# A helical minibinder against a DUF5615 protein

The starting design was a 63-residue minibinder that laid two helices against a DUF5615 domain-containing protein from Verrucomicrobiota. All structures and binding outcomes here were computed, and none was measured in an assay.

Target sequence: MIFLIDMNLPPAWREMLTFDDCSALHWSEVGRGNDSDLSIIEYARNHDCVIVTQDLDFGDILQYTGATKPSVIQIRLENNDPQQCRDAVTSLLRFVNNELAAGALVTISPRKHRVRVLPFPSSTKTNES

Starting binder: SMTLAEAYQRLDRMYPDFDRELERYRRENGDSAAARAEMARMEMDTLHRLGDLAAEYLAQQAQ

Here is the predicted structure of the unmutated complex.
């Protein structure tokens, strides 16, 4: 599994997410700091990466496009220091490995852990489910 | 042994308990620098408890 770390997370997350058979790239190594979220999504889809971000907009884009990939990990931690969060984050990512491989939006937070399977339902329907 | 569904249910039960605990702490102790530091430590402790549950499930699957 290859993680693609968004610009809004510390570069130290690259080393943290290099565990088991996983590898990681920071977007600064691949593209430009001002590239759009759509550019990051396209790269991740083409290279089978899982996006890791603190940005909440990726969920909206995935819902709007109805995409099945890429998987996205949303990090919602007040303290994102790898030395303090590494063991917990890596255990939670191992726990959802199959969902991430199949296509999911996963939220990592001490207040809410959520796994939403892709594709999302259309937002233009009056869907009560 | 714990199933995947049971693991998710246990994780879901931990969140309301900790959220109430953090809310109570904030109400009783305010928003000083010391109070914010304690709440951050409580949240990190909760994250590790969630990680420990995930690790427990994974260890069972490796057996």
């Amino acid at each position: 599994m290859i993680f693609l770390i968004d610009m809004n997370l510390p570069p130290a997350w690259r080393e943290m997410l290099t565990f088991d058979d996983c590898s990681a790239l920071h977007w600064s190594e691949v593209g430009r700091g001002n590239d759009s979220d759509l550019s990051i999504i396209e790269y991740a889809r083409n290279h089978d990466c899982v996006i890791v971000t603190q940005d909440l907009d990726f969920g909206d884009i995935l819902q709007y496009t109805g995409a099945t990939k890429p998987s996205v990990i949303q990090i919602r931690l007040e303290n994102n220091d790898p030395q303090q969060c590494r063991d917990a984050v890596t255990s939670l990512l191992r726990f959802v490995n199959n969902e991430l491989a199949a296509g999911a939006l996963v939220t990592i937070s001490p207040r809410k852990h959520r796994v939403r399977v892709l594709p999302f339902p259309s937002s233009t329907k009056t869907n009560e489910s | 042994s714990m199933t995947l569904a049971e693991a998710y249910q246990r994780l879901d039960r931990m969140y309301p308990d900790f959220d109430r605990e953090l809310e109570r702490y904030r109400r009783e102790n305010g928003d000083s620098a010391a109070a914010r530091a304690e709440m951050a430590r409580m949240e990190m402790d909760t994250l590790h408890r969630l990680g420990d549950l995930a690790a427990e499930y994974l260890a069972q699957q490796a057996q």

Binder L4, A7, Y8 and L11 on helix 1, with A54, Y57 and L58 on helix 2, surrounded F95 on a target helix. Binder M44, L47 and H48 covered the region around target Q84 and A88. Binder Y15, E43 and T46 met the target's P110–H113 loop, where binder D19 formed a salt bridge with target R111.

Each trial mutated the parent, meaning the best design so far, and its mutations were kept only if predicted binding improved.

## The target helix and the neighboring loop

Trial 1 made L4V+L50I+A55L. Binder L4 had rested on target F95, while L50 grazed target L92, S109 and P110, and A55 grazed target S91. Computationally, the variant bound less favorably than the parent. I50 and L55 settled against target L92 and S91, respectively, but V4 had no lasting contact, a loss that may have outweighed those gains.

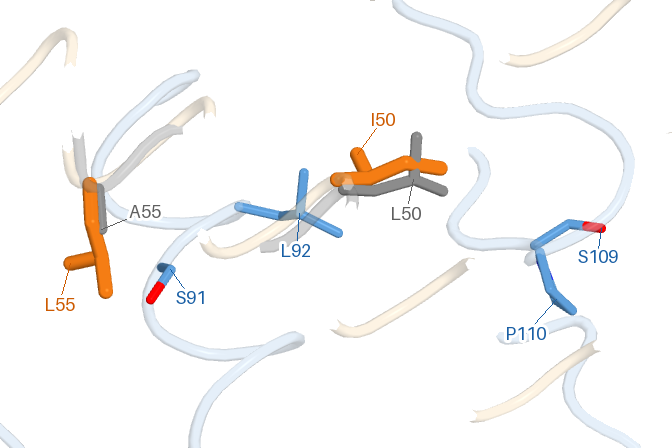
L50I and A55L near target S91, L92 and P110, with old side chains gray, new ones orange and target residues blue. Here and below, any dashes link polar atoms that lie close in one sampled model; the text follows the consensus of the predictions, so the two can differ.

Trial 2 made Y15E+A34E. Binder Y15 had lain along target P110–H113, hydrogen bonding to the H113 backbone, while A34 had no stable contact. Predicted binding improved, and this became the parent. E15 touched target R111 and K112, E34 stayed off the interface, and binder L50 now met target L92. An acid plausibly suited the basic loop, although neither mutation was tested alone.

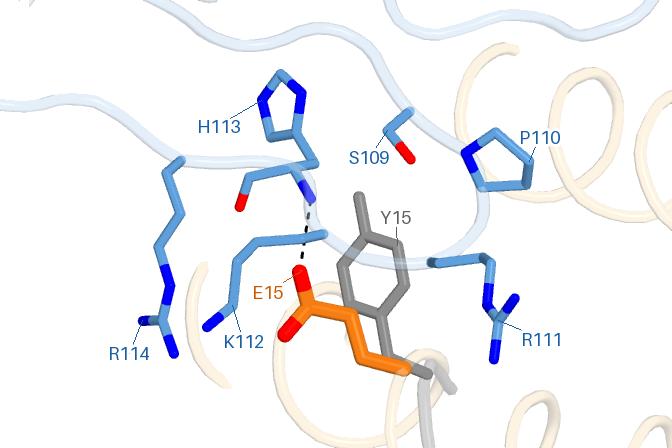
Y15E beside target P110, R111, K112 and H113.

Trial 3 made E43P+Y57T. Binder E43 had touched target P110, near the like-charged target E78, and Y57 had leaned on target F95. The modelled interaction lost much of its strength, and the binder could not be placed reliably. Proline may have disrupted helix 2, while threonine offered less surface than an aromatic ring.

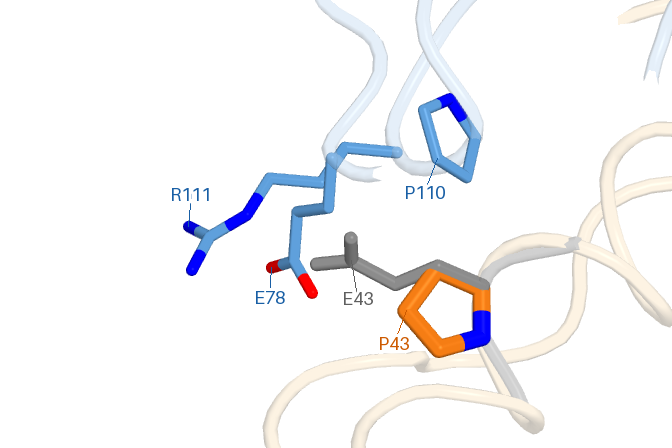
E43P near target E78, P110 and R111.

Trial 4 made L50I+L58E. Binder L50 had bridged target L92 and P110, and L58 had covered target R94 and F95. Introducing the pair was predicted to lower binding sharply. Both replacements kept the same partners, so the contacts did not explain the drop. Placing a charge against the target's F95 ring was one possible cost.

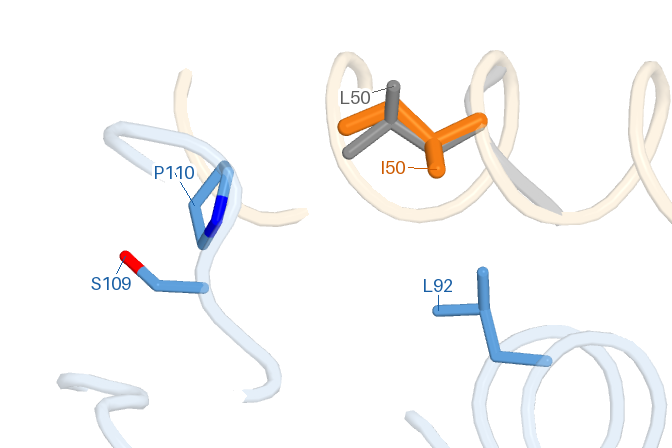
L50I near target L92, S109 and P110.

Trial 5 made L11I+T46I+L50A. Binder L11 had touched target F95 and H113, T46 target P110, and L50 target L92 and P110. The change was computed to be destabilizing for binding. Both isoleucines retained those contacts, but A50 met only target H113, suggesting that alanine was too short to bridge helix and loop.

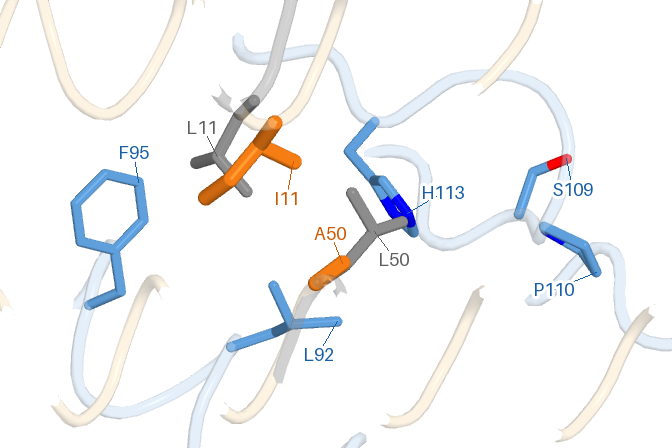
L11I and L50A among target L92, F95, P110 and H113.

## The flanks of the target helix

Trial 6 made E43F+A55I+L58F. Binder E43 had sat on target P110 near E78, A55 had brushed target S91, and L58 had covered target R94 and F95. In the calculations, this variant bound far less favorably than the parent. No dependable arrangement emerged, perhaps because the larger side chains crowded helix 2 away from the target.

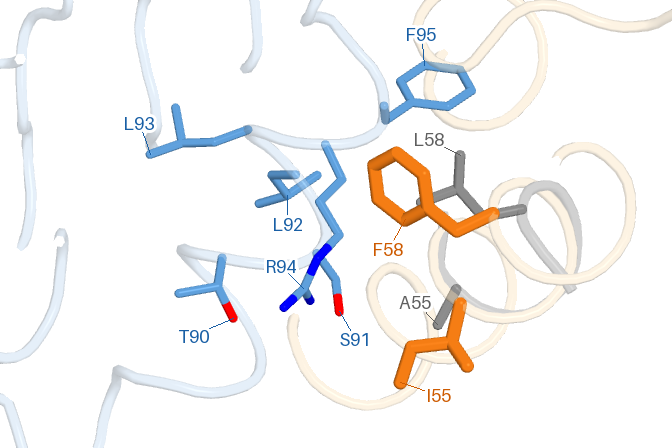
L58F and A55I near target S91, R94 and F95, with the variant overlaid on the parent's pose.

Trial 7 made H48Y+L58F. Binder H48 had touched target A88 and hydrogen bonded to the target's Q84 backbone, while L58 lay against target R94 and F95. Predicted binding deteriorated severely, leaving the binder's position uncertain. Tyrosine may have been too long to preserve the hydrogen bond, though L58F, shared with the previous trial, was also suspect.

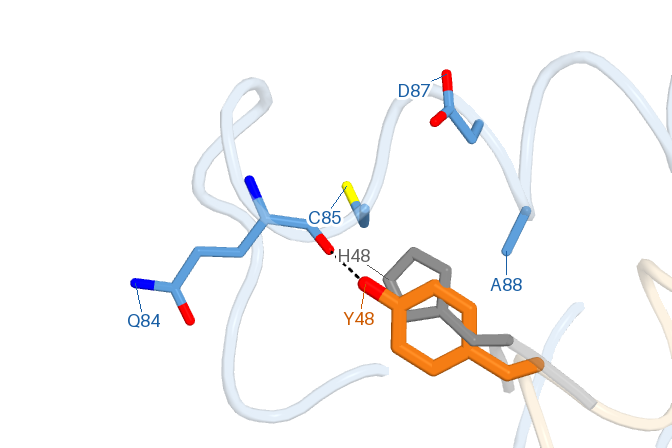
H48Y beside target Q84, C85, D87 and A88.

Trial 8 made F18V+E43W+G51F. Binder F18 had covered target P110 and R111, E43 had met target P110, and G51 had skimmed target A88, S91 and L92. The computed interaction was far weaker than the parent's, with no trustworthy placement. Valine probably removed packing at the loop, and a ring replacing glycine may have obstructed the helices' close approach.

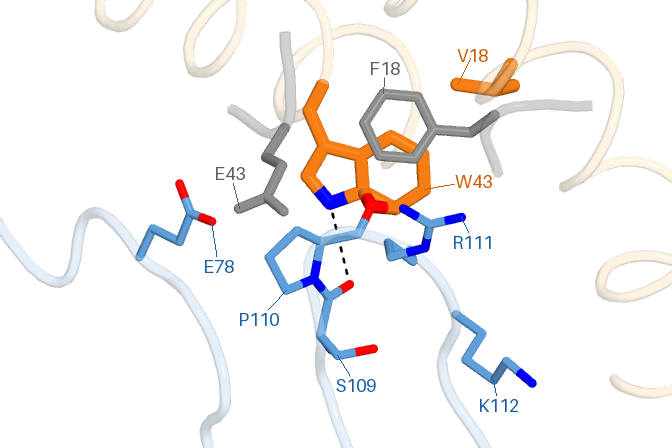
E43W and F18V near target E78, P110 and R111.

## The surface between helix and loop

Trial 9 made L11F+T46Q. Binder L11 had contacted target F95 and H113, and T46 had contacted target P110. Introducing these mutations was predicted to raise binding greatly, and both were carried forward. F11 kept those partners and also reached target L92, while Q46 stayed on target P110. Binder Y8 lost a hydrogen bond to target E99. The new ring may have filled hydrophobic space more completely, but glutamine's share could not be separated.

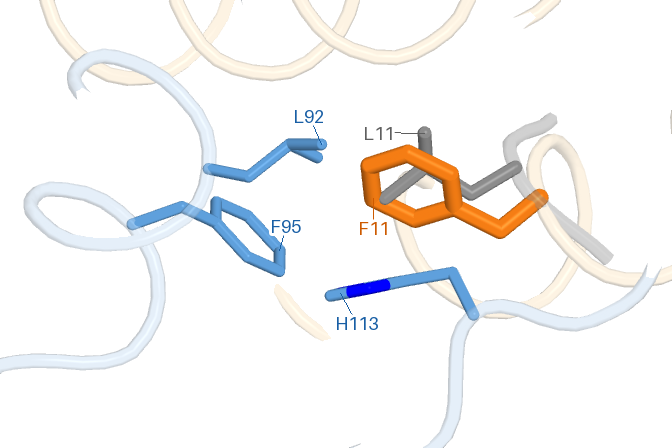
L11F among target L92, F95 and H113.

Trial 10 made E43P+L47R+Y57F. Binder E43 had touched target P110, L47 target L77 and A88, and Y57 target F95. The prediction was strongly destabilizing for binding, and the complex had no reliable geometry. A proline within a helix and a charge in a nonpolar patch were both plausible causes.

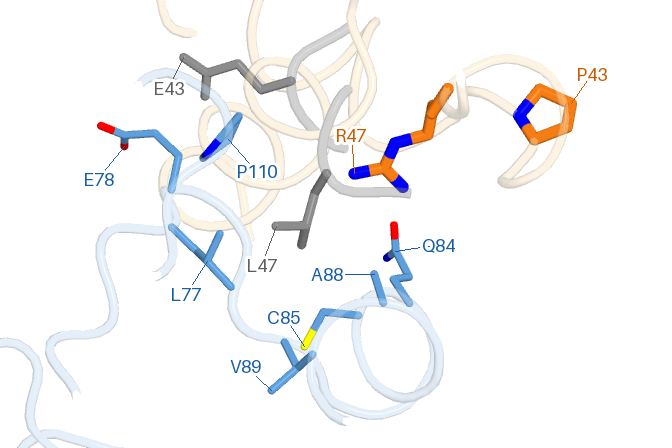
L47R and E43P near target L77, A88 and P110, with the variant overlaid on the parent's pose.

Trial 11 made L22Y+M44F+G51A. Binder L22 had met target R111, M44 had spanned target N79, Q84 and C85, and G51 had skimmed the target helix. Computationally, the variant bound less well than the parent. Y22 stayed on target R111 and A51 reached target A88, but F44 retained only target Q84. Binder H48 lost its hydrogen bond, and binder E43 approached the like-charged target E78. These costs apparently outweighed a new salt bridge from binder E23 to target R111.

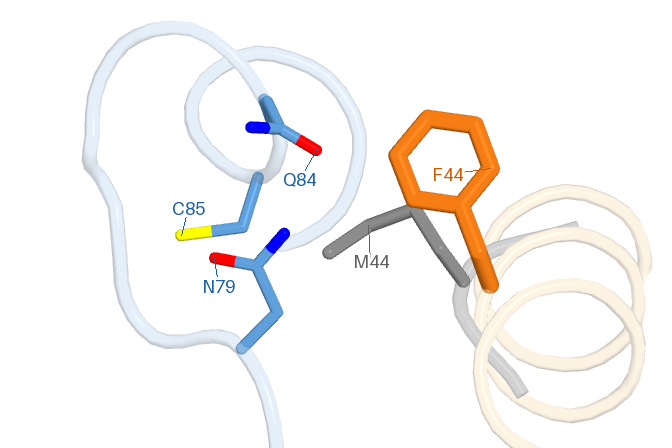
M44F beside target N79, Q84 and C85.

Trial 12 made F11V+A55Y. Binder F11 had nestled among target L92, F95 and H113, while A55 only brushed target S91. Modelled binding fell steeply, and no convincing complex formed. Valine probably left the ring's space unfilled, and tyrosine may have been too bulky at position 55.

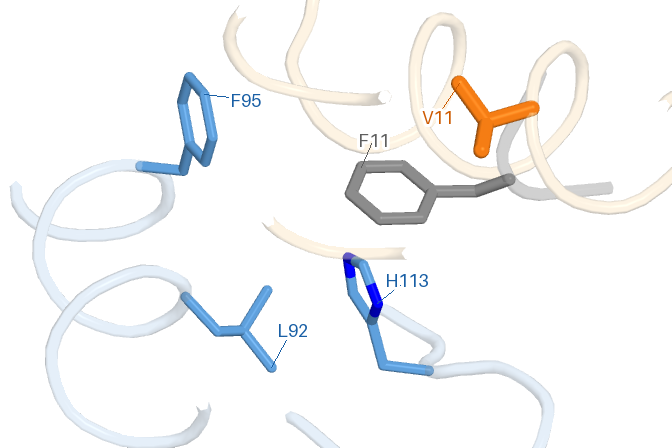
F11V among target L92, F95 and H113.

## The loop backbone and the cluster around target F95

Trial 13 made E15Y+P16A+A33P. Binder E15 had touched target R111 and K112 and, in this parent, hydrogen bonded to the target's H113 backbone. Binder P16 and A33 had no lasting contacts. The predicted interaction gained strength, and all three mutations were kept. Y15 lay along target P110–H113 and hydrogen bonded to the target's S109 backbone, while binder Q46 bonded to the backbone of target P110. A16 and P33 remained off the interface, binder Y8 lost target V115, and F11 lost target H113.

Tyrosine had thus been both removed and restored in favorable trials. Its value may have depended on its surroundings, or the accompanying mutations may have mattered more, with P16A possibly regularizing helix 1.

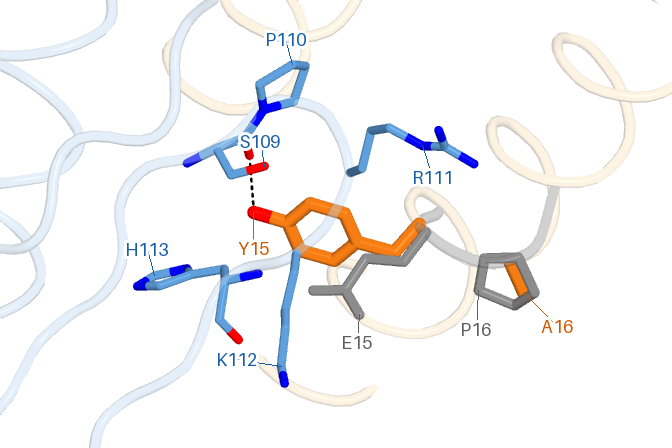
E15Y and P16A near target S109 through H113.

Trial 14 made A7M+L58Y. Binder A7 and L58 had both touched target F95, with L58 also on target R94. Introducing the pair lowered predicted binding. M7 stayed on target F95, whereas Y58 kept only target R94, suggesting that leucine fitted this edge of the cluster better.

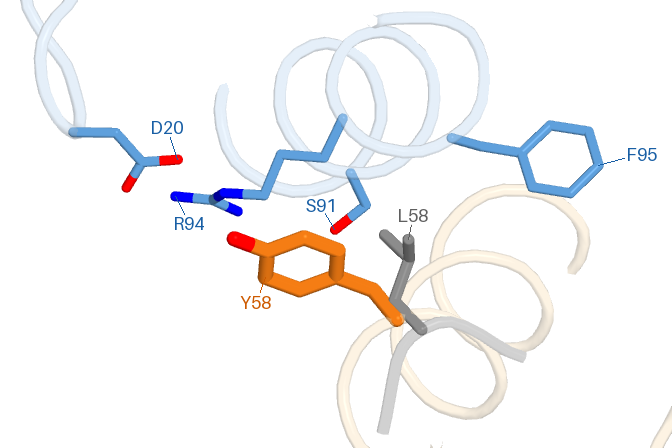
L58Y near target S91, R94 and F95.

Trial 15 made Y8F+F11L. Binder Y8 had rested on target F95, and F11 on target L92 and F95. The computed effect on binding was destabilizing. F8 added target H113, but L11 no longer reached target L92. This supported, without isolating, a benefit from phenylalanine at position 11.

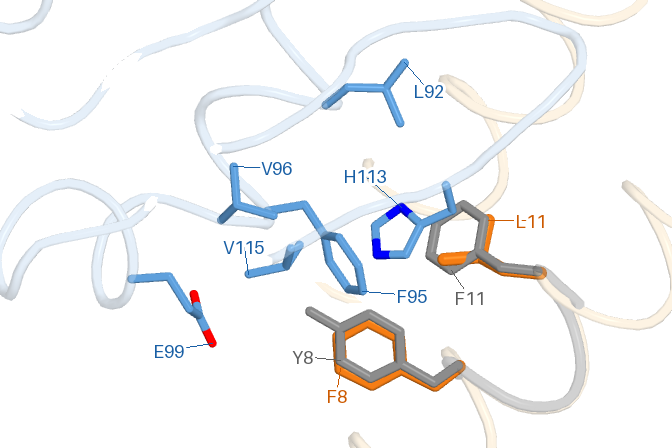
Y8F and F11L near target L92, F95, E99 and H113.

Trial 16 made Q46H+A54L+A55P. Binder Q46 had touched target P110 and bonded to its backbone, A54 had tucked against target S91, L92 and F95, and A55 had grazed target S91. Computationally, the variant bound far less favorably and could not be positioned with confidence. Crowding at 54, a helix-breaking proline at 55 or loss of the hydrogen bond could each have contributed.

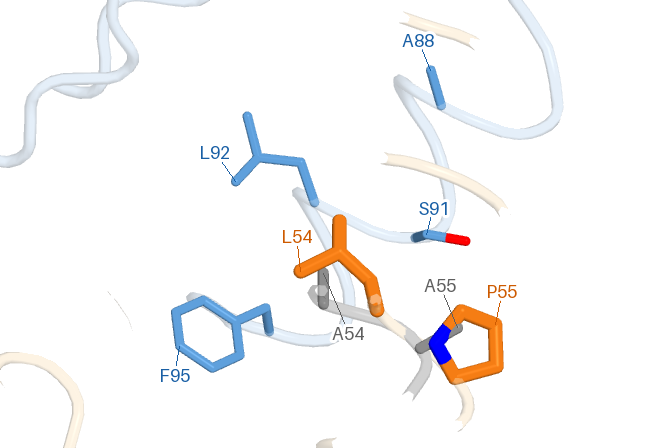
A54L and A55P facing target A88, S91, L92 and F95.

Trial 17 made E43L+A54G. Binder E43 had touched target P110, and A54 target S91, L92 and F95. Predicted binding held about steady, so the parent was retained. L43 contacted target E78, P110 and R111, and binder G51 gained a backbone hydrogen bond to target S91. However, G54 only grazed the target, and binder F18 lost target P110. The gains and losses may have cancelled.

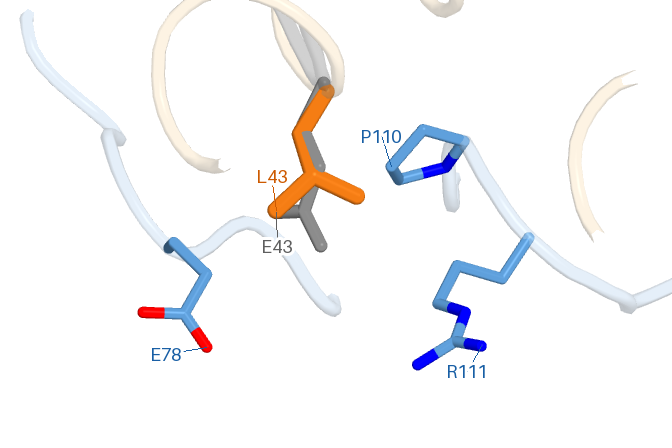
E43L beside target E78, P110 and R111.

## The whole interface

The best design came from trial 13 and was predicted to bind far better than the start. It carried L11F+P16A+A33P+A34E+T46Q, with position 15 back at tyrosine.

Final binder: SMTLAEAYQRFDRMYADFDRELERYRRENGDSPEARAEMARMEMDQLHRLGDLAAEYLAQQAQ

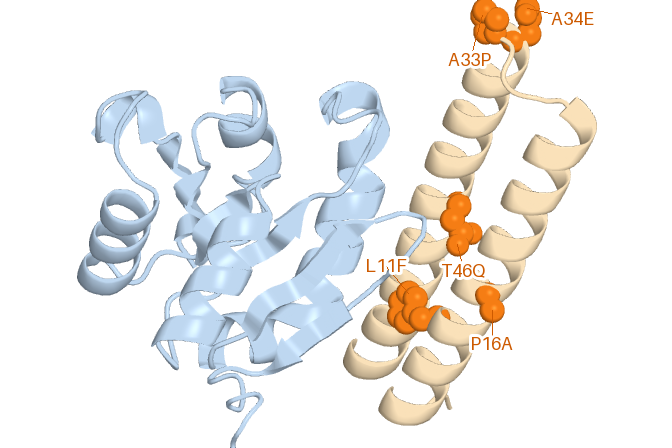
The final complex, with the target pale blue, the binder pale orange and side chains that differ from the start as orange spheres.

Because mutations always came in groups, preferences at single positions remained inferences. The predictions favored a hydrophobic cover over target L92 and F95, with phenylalanine at binder position 11, leucines at 4, 50 and 58, aromatic rings at 8 and 57, and small residues at 51, 54 and 55. Around target Q84 and A88, they favored the binder's flexible M44, nonpolar L47 and hydrogen-bonding H48.

At the target loop, the favored design used Y15 and Q46 to bond to the backbone, F18 and L22 for packing, and D19 to pair with target R111. Glutamate was also accommodated at 15. The predictions disfavored combinations that put proline at 43 or 55, placed charge at 47 or 58, shrank 11 or 50, or added bulk at 51, 54, 55 or 58.